# Tuning a minibinder against a UrcA family protein

How does a small protein cover an oily surface that is laced with charges? Nonpolar side chains gain from being buried, but a charged group pays for losing its water unless it finds a partner. This mostly helical site on a UrcA family protein from Poseidonibacter presents both kinds of chemistry to a 70-residue helical binder.

Target sequence: MLFILISTSLFASSSNTYKFKKLEEVKTELINKYEIRVEVARLDKFYKRVKVLNRTLHCFKNSRSKREITACKIDENKRIMQLIKKG

Starting binder: SAEEERKKLSPEERQRLDALMEEVKKAKEKSPEALEKAAMKGLEEINAVDDPESAFKMEKAFLAYVKELQ

Computed backbone of the complex, before any changes:
């Protein structure tokens, strides 16, 4: 019966599980967020920022752990600081 | 310029940005290392802004300001 299948999906307990998100869910959210950020920067013609954003996007895609994701964010901030020191 | 970019922000965005800029200004008086640390902390806070357009405008203004301080 079709109704039995619907009831099994309701038990997901989503509020408790979001704190223990799988790496792939975290990566997907960040990749989507950064693809939007790339487009916003590209439309503004801020190409130096686009380059740094794309590097960070690539870093997220290649990450194998949440620790590597954090390292990607730290790397991004260091590269942004390099932009304004030479600028 | 930082001021030109700052004027493109909403009053709420501008108020948030000004708080971050003040922290960087204070840190500059301490050392170049303190300035960099405050700037990186400010970037982290801007990165947490949910609206991508808002985050971008704030970041652009903030980076221009940090560059001008150096």
């Amino acid at each position: 019966m079709l109704f039995i299948l619907i009831s099994t999906s309701l038990f997901a307990s989503s509020s408790n599980t979001y704190k223990f998100k799988k790496l792939e869910e975290v990566k997907t959210e960040l990749i989507n967020k950064y693809e939007i950020r790339v487009e916003v920067a590209r439309l503004d013609k801020f190409y130096k920022r686009v380059k740094v954003l794309n590097r960070t996007l690539h870093c997220f895609k290649n990450s194998r752990s949440k620790r590597e994701i954090t390292a990607c964010k730290i790397d991004e901030n260091k590269r942004i600081m390099q932009l304004i020191k030479k600028g | 310029s930082a001021e030109e970019e700052r004027k493109k922000l909403s009053p709420e965005e501008r108020q948030r940005l000004d708080a971050l800029m003040e922290e960087v200004k204070k840190a500059k008086e301490k050392s170049p290392e303190a300035l960099e640390k405050a700037a990186m902390k400010g970037l982290e806070e801007i990165n947490a802004v949910d609206d991508p357009e808002s985050a971008f405008k704030m970041e652009k203004a903030f980076l221009a300001y940090v560059k001008e301080l150096q």

All structures and effects on binding described here are computed by a structure prediction model, not measured at the bench. Each mutant is built from and compared with the current lead, initially the starting binder. Mutations always refer to binder residues.

## Glu36Ile and Asn47Tyr

In helix 3, Glu36 touches target Met81 and forms a salt bridge with target Lys85, while Asn47 hydrogen-bonds to target Lys33 and Arg37. Can less polar residues replace them?

Result: The calculation strongly disfavors this mutant. No reliable binding arrangement emerges, so neither mutation can be singled out.

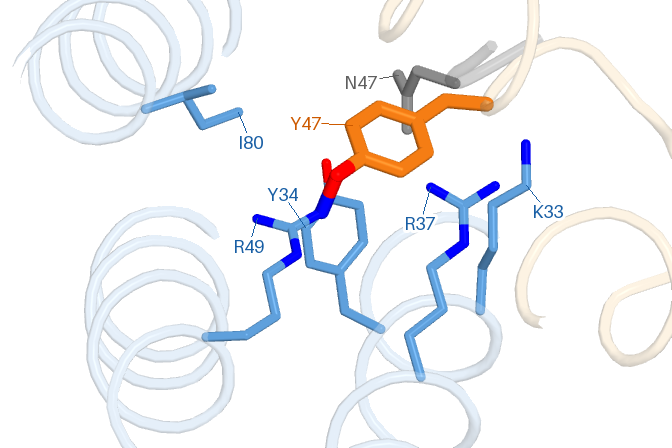
Asn47Tyr, with the old side chain gray, the new one orange, and target residues including Lys33 and Arg37 blue. In every panel, a dashed line is a polar contact in that particular model; a bond that most other predictions lack is treated as absent in the text.

## Glu36Phe and Val66Ile

Glu36 trades its charge for a ring, and Val66, which meets target Ile84 from helix 4, grows by one carbon. Does extra nonpolar bulk help?

Result: The mutant is inferior by the score. Both positions keep their nonpolar partners, but the salt bridge disappears and the binder shifts, losing packing against target Arg49 and Gly87. The larger residues may fit poorly.

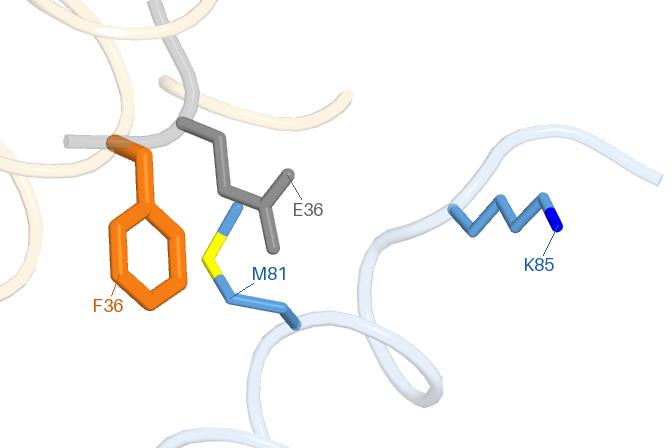
Glu36Phe beside target Met81 and Lys85.

## Glu53Tyr and Lys60Arg

On helix 4, Glu53 rests against target Val40, while Lys60 pairs with target Asp44 and touches target Phe46. What do tyrosine and arginine offer?

Result: The score is essentially unchanged, and the current lead stays. Tyr53 also reaches target Ile36, and Arg60 keeps both partners, suggesting that either positive side chain can serve.

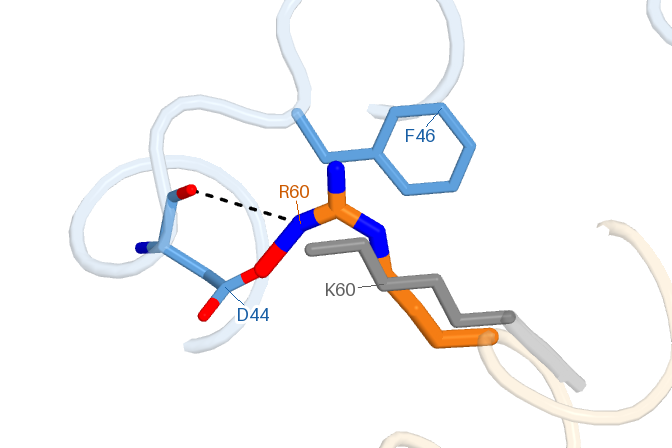
Lys60Arg with target Asp44 and Phe46.

## Phe56Leu and Lys67Met

Helix 4 places Phe56 against target Val40, Ala41, Asp44 and Phe46, and Lys67 hydrogen-bonds to the backbone of target Gly87. Will two nonaromatic, oily side chains do?

Result: The pair is disfavored by the calculation. Leu56 keeps the same neighbors, and Met67 touches target Ile84 and Gly87 without the hydrogen bond. Losing that bond or the ring could be responsible.

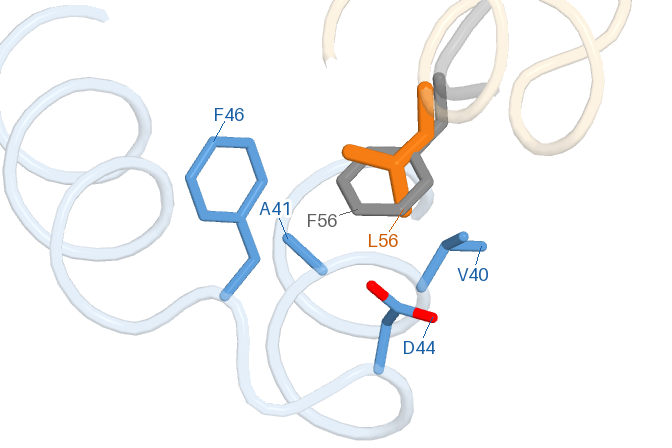
Phe56Leu among target Val40, Ala41, Asp44 and Phe46.

## Glu36Ser and Lys67Arg

What if Glu36, the partner of target Met81 and Lys85, shrinks to serine while Lys67, beside target Gly87, becomes arginine?

Result: By the score, this mutant is far inferior. Ser36 only grazes target Met81, and Arg67 moves to target Ile84 and Lys86. Both original polar links are gone, a plausible cause.

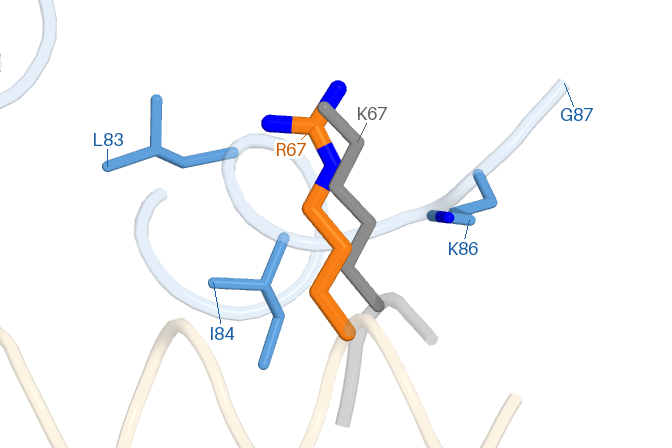
Lys67Arg near target Leu83, Ile84, Lys86 and Gly87.

## Leu43Ala and Lys60Leu

Leu43 in helix 3 covers target Ile80, and Lys60 balances target Asp44. Can the first be trimmed and the second made neutral?

Result: The combination is heavily disfavored, and the calculation cannot place the binder with confidence. Alanine has little reach and leucine cannot pair with a carboxylate, so both may contribute.

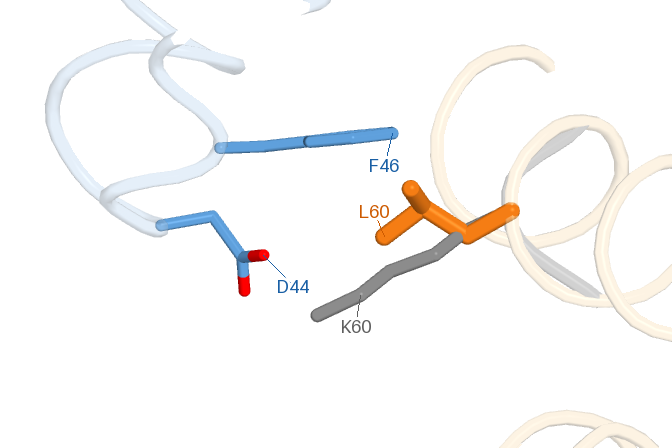
Lys60Leu overlaid on the earlier pose, beside target Asp44 and Phe46.

## Arg6Tyr and Phe56His

Arg6 in helix 1 has no stable target contact, whereas Phe56 lies against the patch containing target Asp44. How do tyrosine and histidine fare?

Result: This mutant is favored by the calculation and becomes the current lead. His56 retains the packing and adds a hydrogen bond to target Asp44, although binder Glu36 loses its salt bridge. A polar ring plausibly suits this partly charged patch. Tyr6 finds no lasting partner, but its contribution is not tested separately.

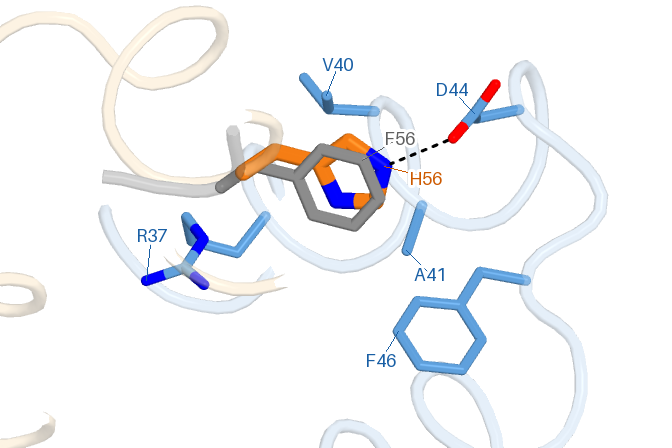
Phe56His with target Arg37, Val40, Ala41, Asp44 and Phe46.

## Pro52Asp and His56Leu

Early in helix 4, Pro52 touches target Ile36, and a turn later His56 bonds to target Asp44. What follows from making one acidic and the other nonpolar?

Result: The design is inferior by the score. Asp52 gains a salt bridge to target Arg37, but Leu56 loses target Asp44 and Phe46, which may outweigh that gain.

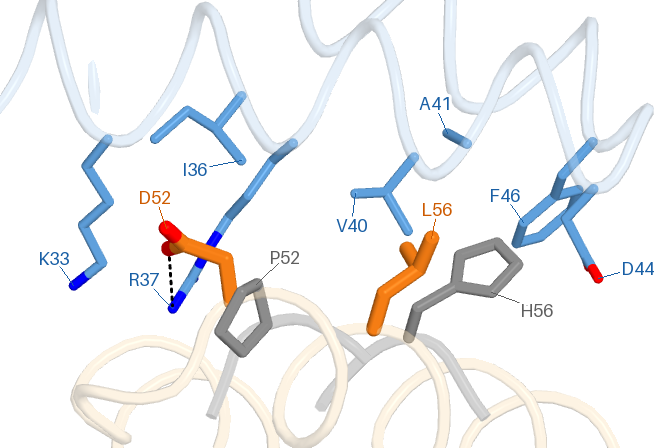
His56Leu and Pro52Asp with target residues including Ile36, Arg37, Asp44 and Phe46.

## Glu36Ile and Gln70Val

Glu36 leans on target Met81, and the terminal Gln70 hydrogen-bonds to the backbone of target Ile84. Would branched hydrocarbons suit these oily neighbors?

Result: The calculation disfavors them by a wide margin. Both touch the same neighbors, but the hydrogen bond is lost, as is packing by binder Ala39 on target Met81 and binder Leu63 on target Ile80. The disturbance seems to spread beyond the mutated sites.

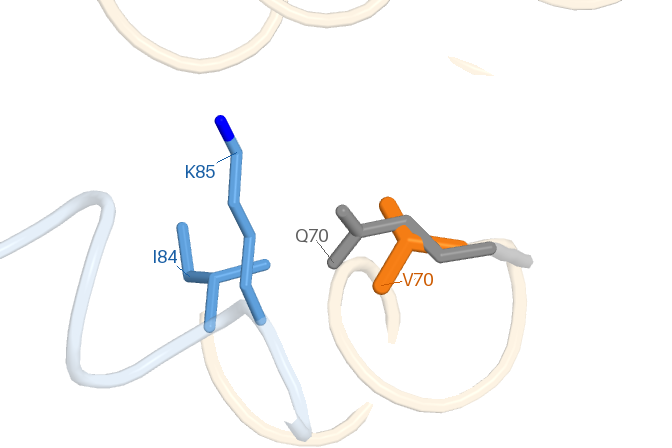
Gln70Val beside target Ile84 and Lys85.

## Val49Ile and Met58Ile

Neither Val49, in the loop between helices 3 and 4, nor Met58, in helix 4, consistently touches the target. Does isoleucine at both positions matter?

Result: Superior by the score, this mutant becomes the current lead. The backbone of Ile49 hydrogen-bonds to target Arg37, while Ile58 stays out of steady contact. Valine has the same backbone groups, so any benefit is probably indirect, perhaps through the binder's own packing.

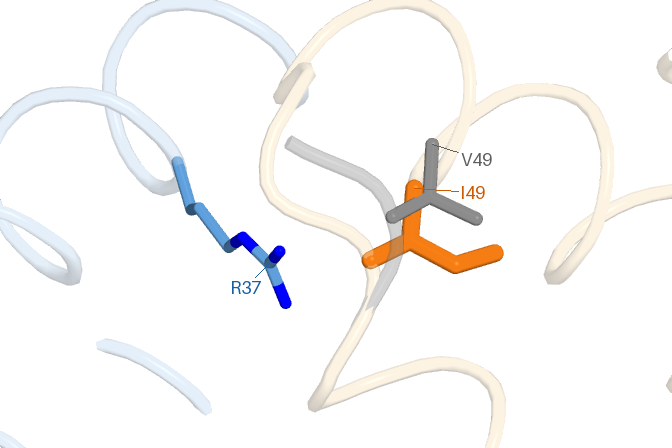
Val49Ile next to target Arg37.

## Glu36Met and Ile49Lys

Glu36 now only brushes target Met81 and Lys85, and Ile49 holds target Arg37 through its backbone. Are methionine and lysine useful replacements?

Result: The mutant is disfavored by the calculation. Met36 contacts target Met81 and Ile84, but Lys49 loses the backbone bond, possibly because its positive charge repels the arginine.

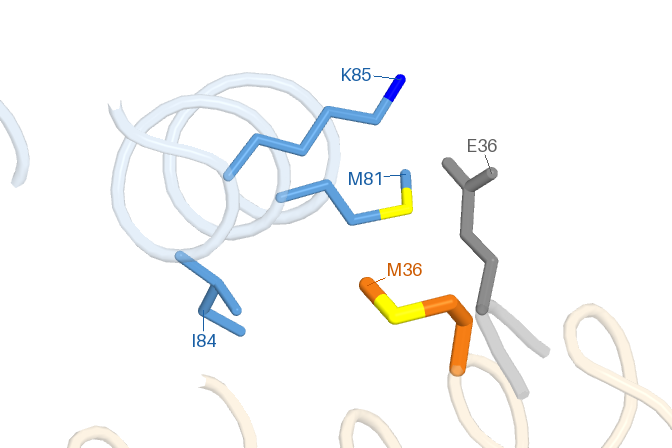
Glu36Met with target Met81, Ile84 and Lys85.

## Asn47Lys and Ile49Val

Asn47 hydrogen-bonds to target Lys33, Tyr34 and Arg37. What happens if it becomes lysine while Ile49, also bonded to that arginine, reverts to valine?

Result: The calculation has no clear preference, so the current lead is kept. Lys47 gives up target Tyr34 and Arg37 but gains a salt bridge to target Glu76 and a hydrogen bond to target Asn77, perhaps an even trade. Val49 keeps the backbone bond, which therefore does not require isoleucine.

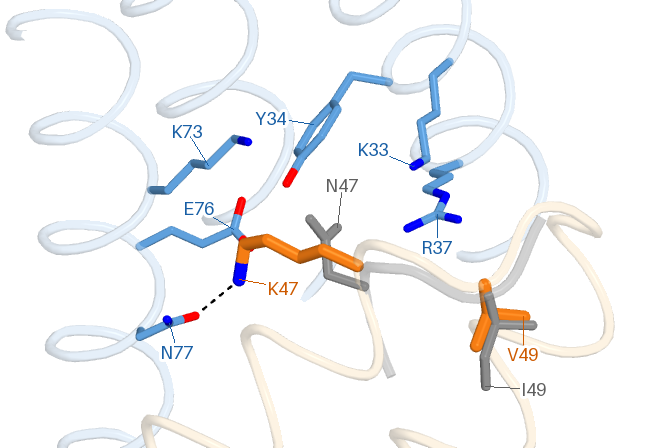
Asn47Lys and Ile49Val with target residues including Lys33, Arg37, Glu76 and Asn77.

## Ile46Val and Gln70Leu

Ile46 in helix 3 skims target Arg37, and Gln70 bonds to the backbone of target Ile84. How does shortening one and making the other oily turn out?

Result: It gives a design inferior by the score. Val46 remains marginal, and Leu70 lies against target Ile84 and Lys85. As with valine at position 70, packing may not repay the missing hydrogen bond.

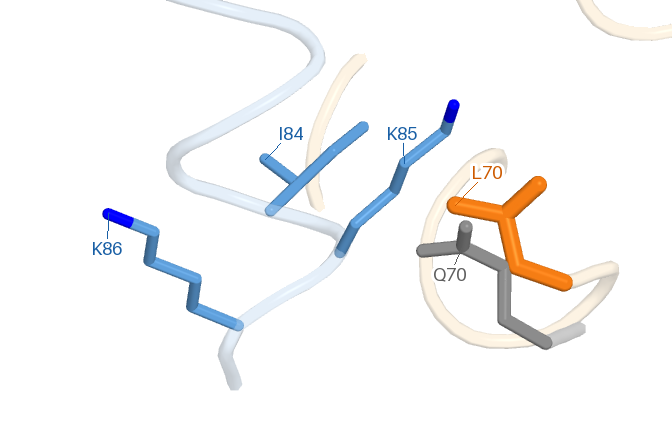
Gln70Leu near target Ile84, Lys85 and Lys86.

## Met40His and Lys60Asn

Met40 in helix 3 spans target Asn77 and Met81, while Lys60 engages target Asp44 and Phe46. Can shorter polar residues take over?

Result: They are strongly disfavored by the calculation. His40 loses target Met81, and Asn60 keeps only a hydrogen bond to target Asp44. Reduced packing and the loss of that charge pair are likely costs.

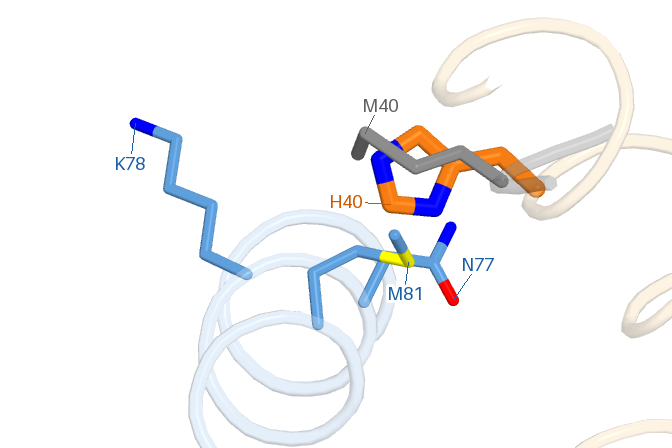
Met40His beside target Asn77, Lys78 and Met81.

## Leu63Ile and Tyr65Leu

In helix 4, Leu63 sits on target Ile80 and Ile84, while Tyr65 has no regular target partner. What comes of moving a branch and removing a ring?

Result: The calculation favors the pair, making this the current lead. Ile63 reaches target Phe46 as well as both isoleucines, and may fit that oily surface more closely. Leu65 makes no steady contact but could act within the binder.

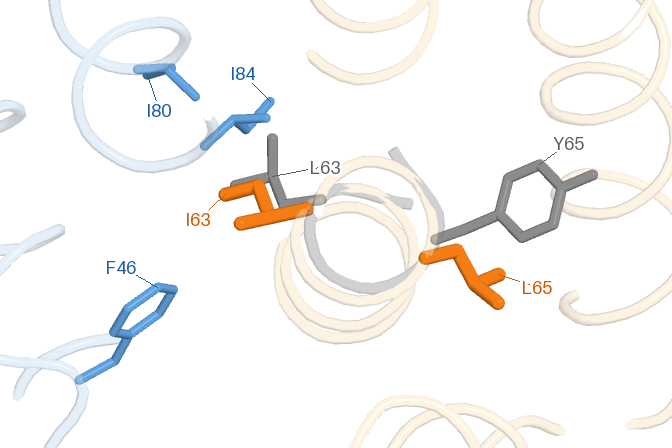
Leu63Ile and Tyr65Leu with target Phe46, Ile80 and Ile84.

## Met40Asn and Asn47Tyr

Met40 now lies along target Asn77, Lys78 and Met81, and Asn47 bonds to target Lys33, Tyr34 and Arg37. Can one shrink while the other grows?

Result: This mutant proves inferior by the score. Tyr47 reaches target Arg49 and Glu76 but drops target Tyr34, and Asn40 hardly meets the target. The new contacts may not replace methionine's packing.

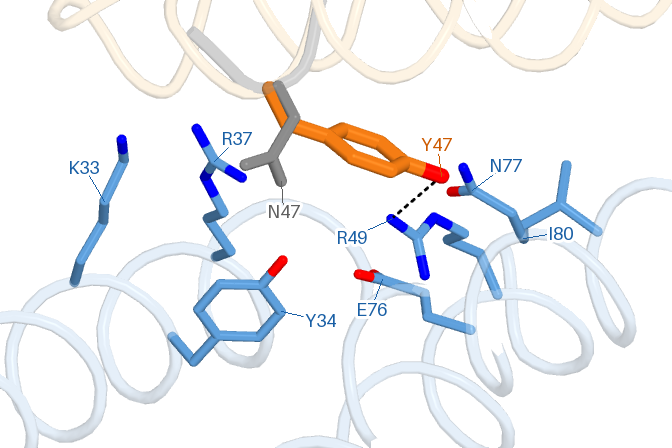
Asn47Tyr among target residues including Tyr34, Arg49 and Glu76.

## Asn47Lys and Glu59Lys

Glu59 in helix 4 forms a salt bridge with target Arg49. What if it becomes lysine along with Asn47, the partner of target Lys33, Tyr34 and Arg37?

Result: The mutant is sharply disfavored, and the calculation yields no dependable pose. Since Lys47 is tolerated in an earlier mutant, suspicion falls on the charge reversal facing target Arg49.

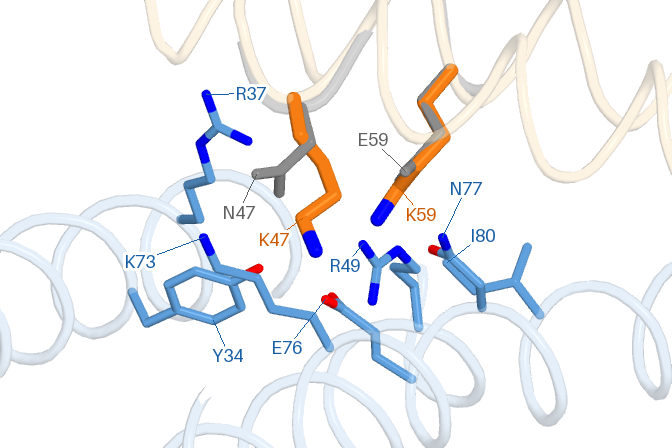
Asn47Lys and Glu59Lys overlaid on the earlier pose, near target Arg37, Arg49 and Glu76.

## Asn47Lys and His56Lys

Lysine again replaces the hydrogen-bonding Asn47, and also His56, which spans the target patch from Val40 to Phe46. Can a flexible cation stand in for the ring?

Result: The design is far inferior by the score. The binder adopts a different pose, with Lys47 pairing with target Glu29 and Lys56 lacking a stable partner. The ring probably helps seat helix 4.

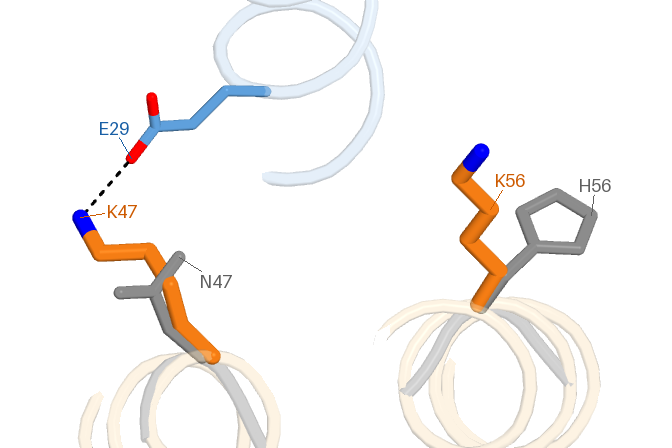
Asn47Lys and His56Lys with target Glu29, the old binder overlaid on the new pose.

## The final design

The best design overall is the Leu63Ile and Tyr65Leu mutant, which also carries Arg6Tyr, Val49Ile, Phe56His and Met58Ile. It is far superior to the start by the score, and its interface is predicted with confidence.

Final binder: SAEEEYKKLSPEERQRLDALMEEVKKAKEKSPEALEKAAMKGLEEINAIDDPESAHKIEKAFIALVKELQ

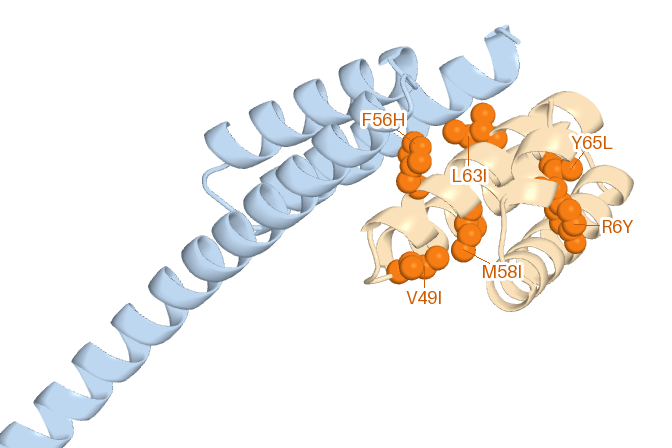
The final complex, with the target pale blue, the binder pale orange and side chains that differ from the start as orange spheres.

## What this target wants

Because mutations come in pairs, preferences at single positions are inferences. The predictions favor nonpolar coverage of target Phe46, Ile80, Met81 and Ile84, supplied by binder Ala39, Met40, Leu43, Ile63 and Val66. At binder position 56 they favor histidine, a ring that both packs and hydrogen-bonds to target Asp44. Nearby, binder Pro52 and Glu53 cover target Ile36 and Val40.

Around that core, they favor complementary charges: binder Glu59 facing target Arg49, lysine or arginine at binder position 60 facing target Asp44, and binder Glu36 near target Lys85. That last salt bridge comes and goes, yet every mutant replacing Glu36 is disfavored. Binder positions 47 and 49 offer backbone hydrogen bonds to target Lys33 and Arg37, with asparagine or lysine workable at 47 and a branched nonpolar residue at 49.

The predictions argue against reversing the charge at binder position 59, neutralizing 60, shortening 40 or 43, and removing the ring at 56. Mutants replacing binder Lys67 or Gln70 also fall behind, although Gln70 is not among the final contacts. Making polar positions oily is repeatedly disfavored, even beside a nonpolar target residue.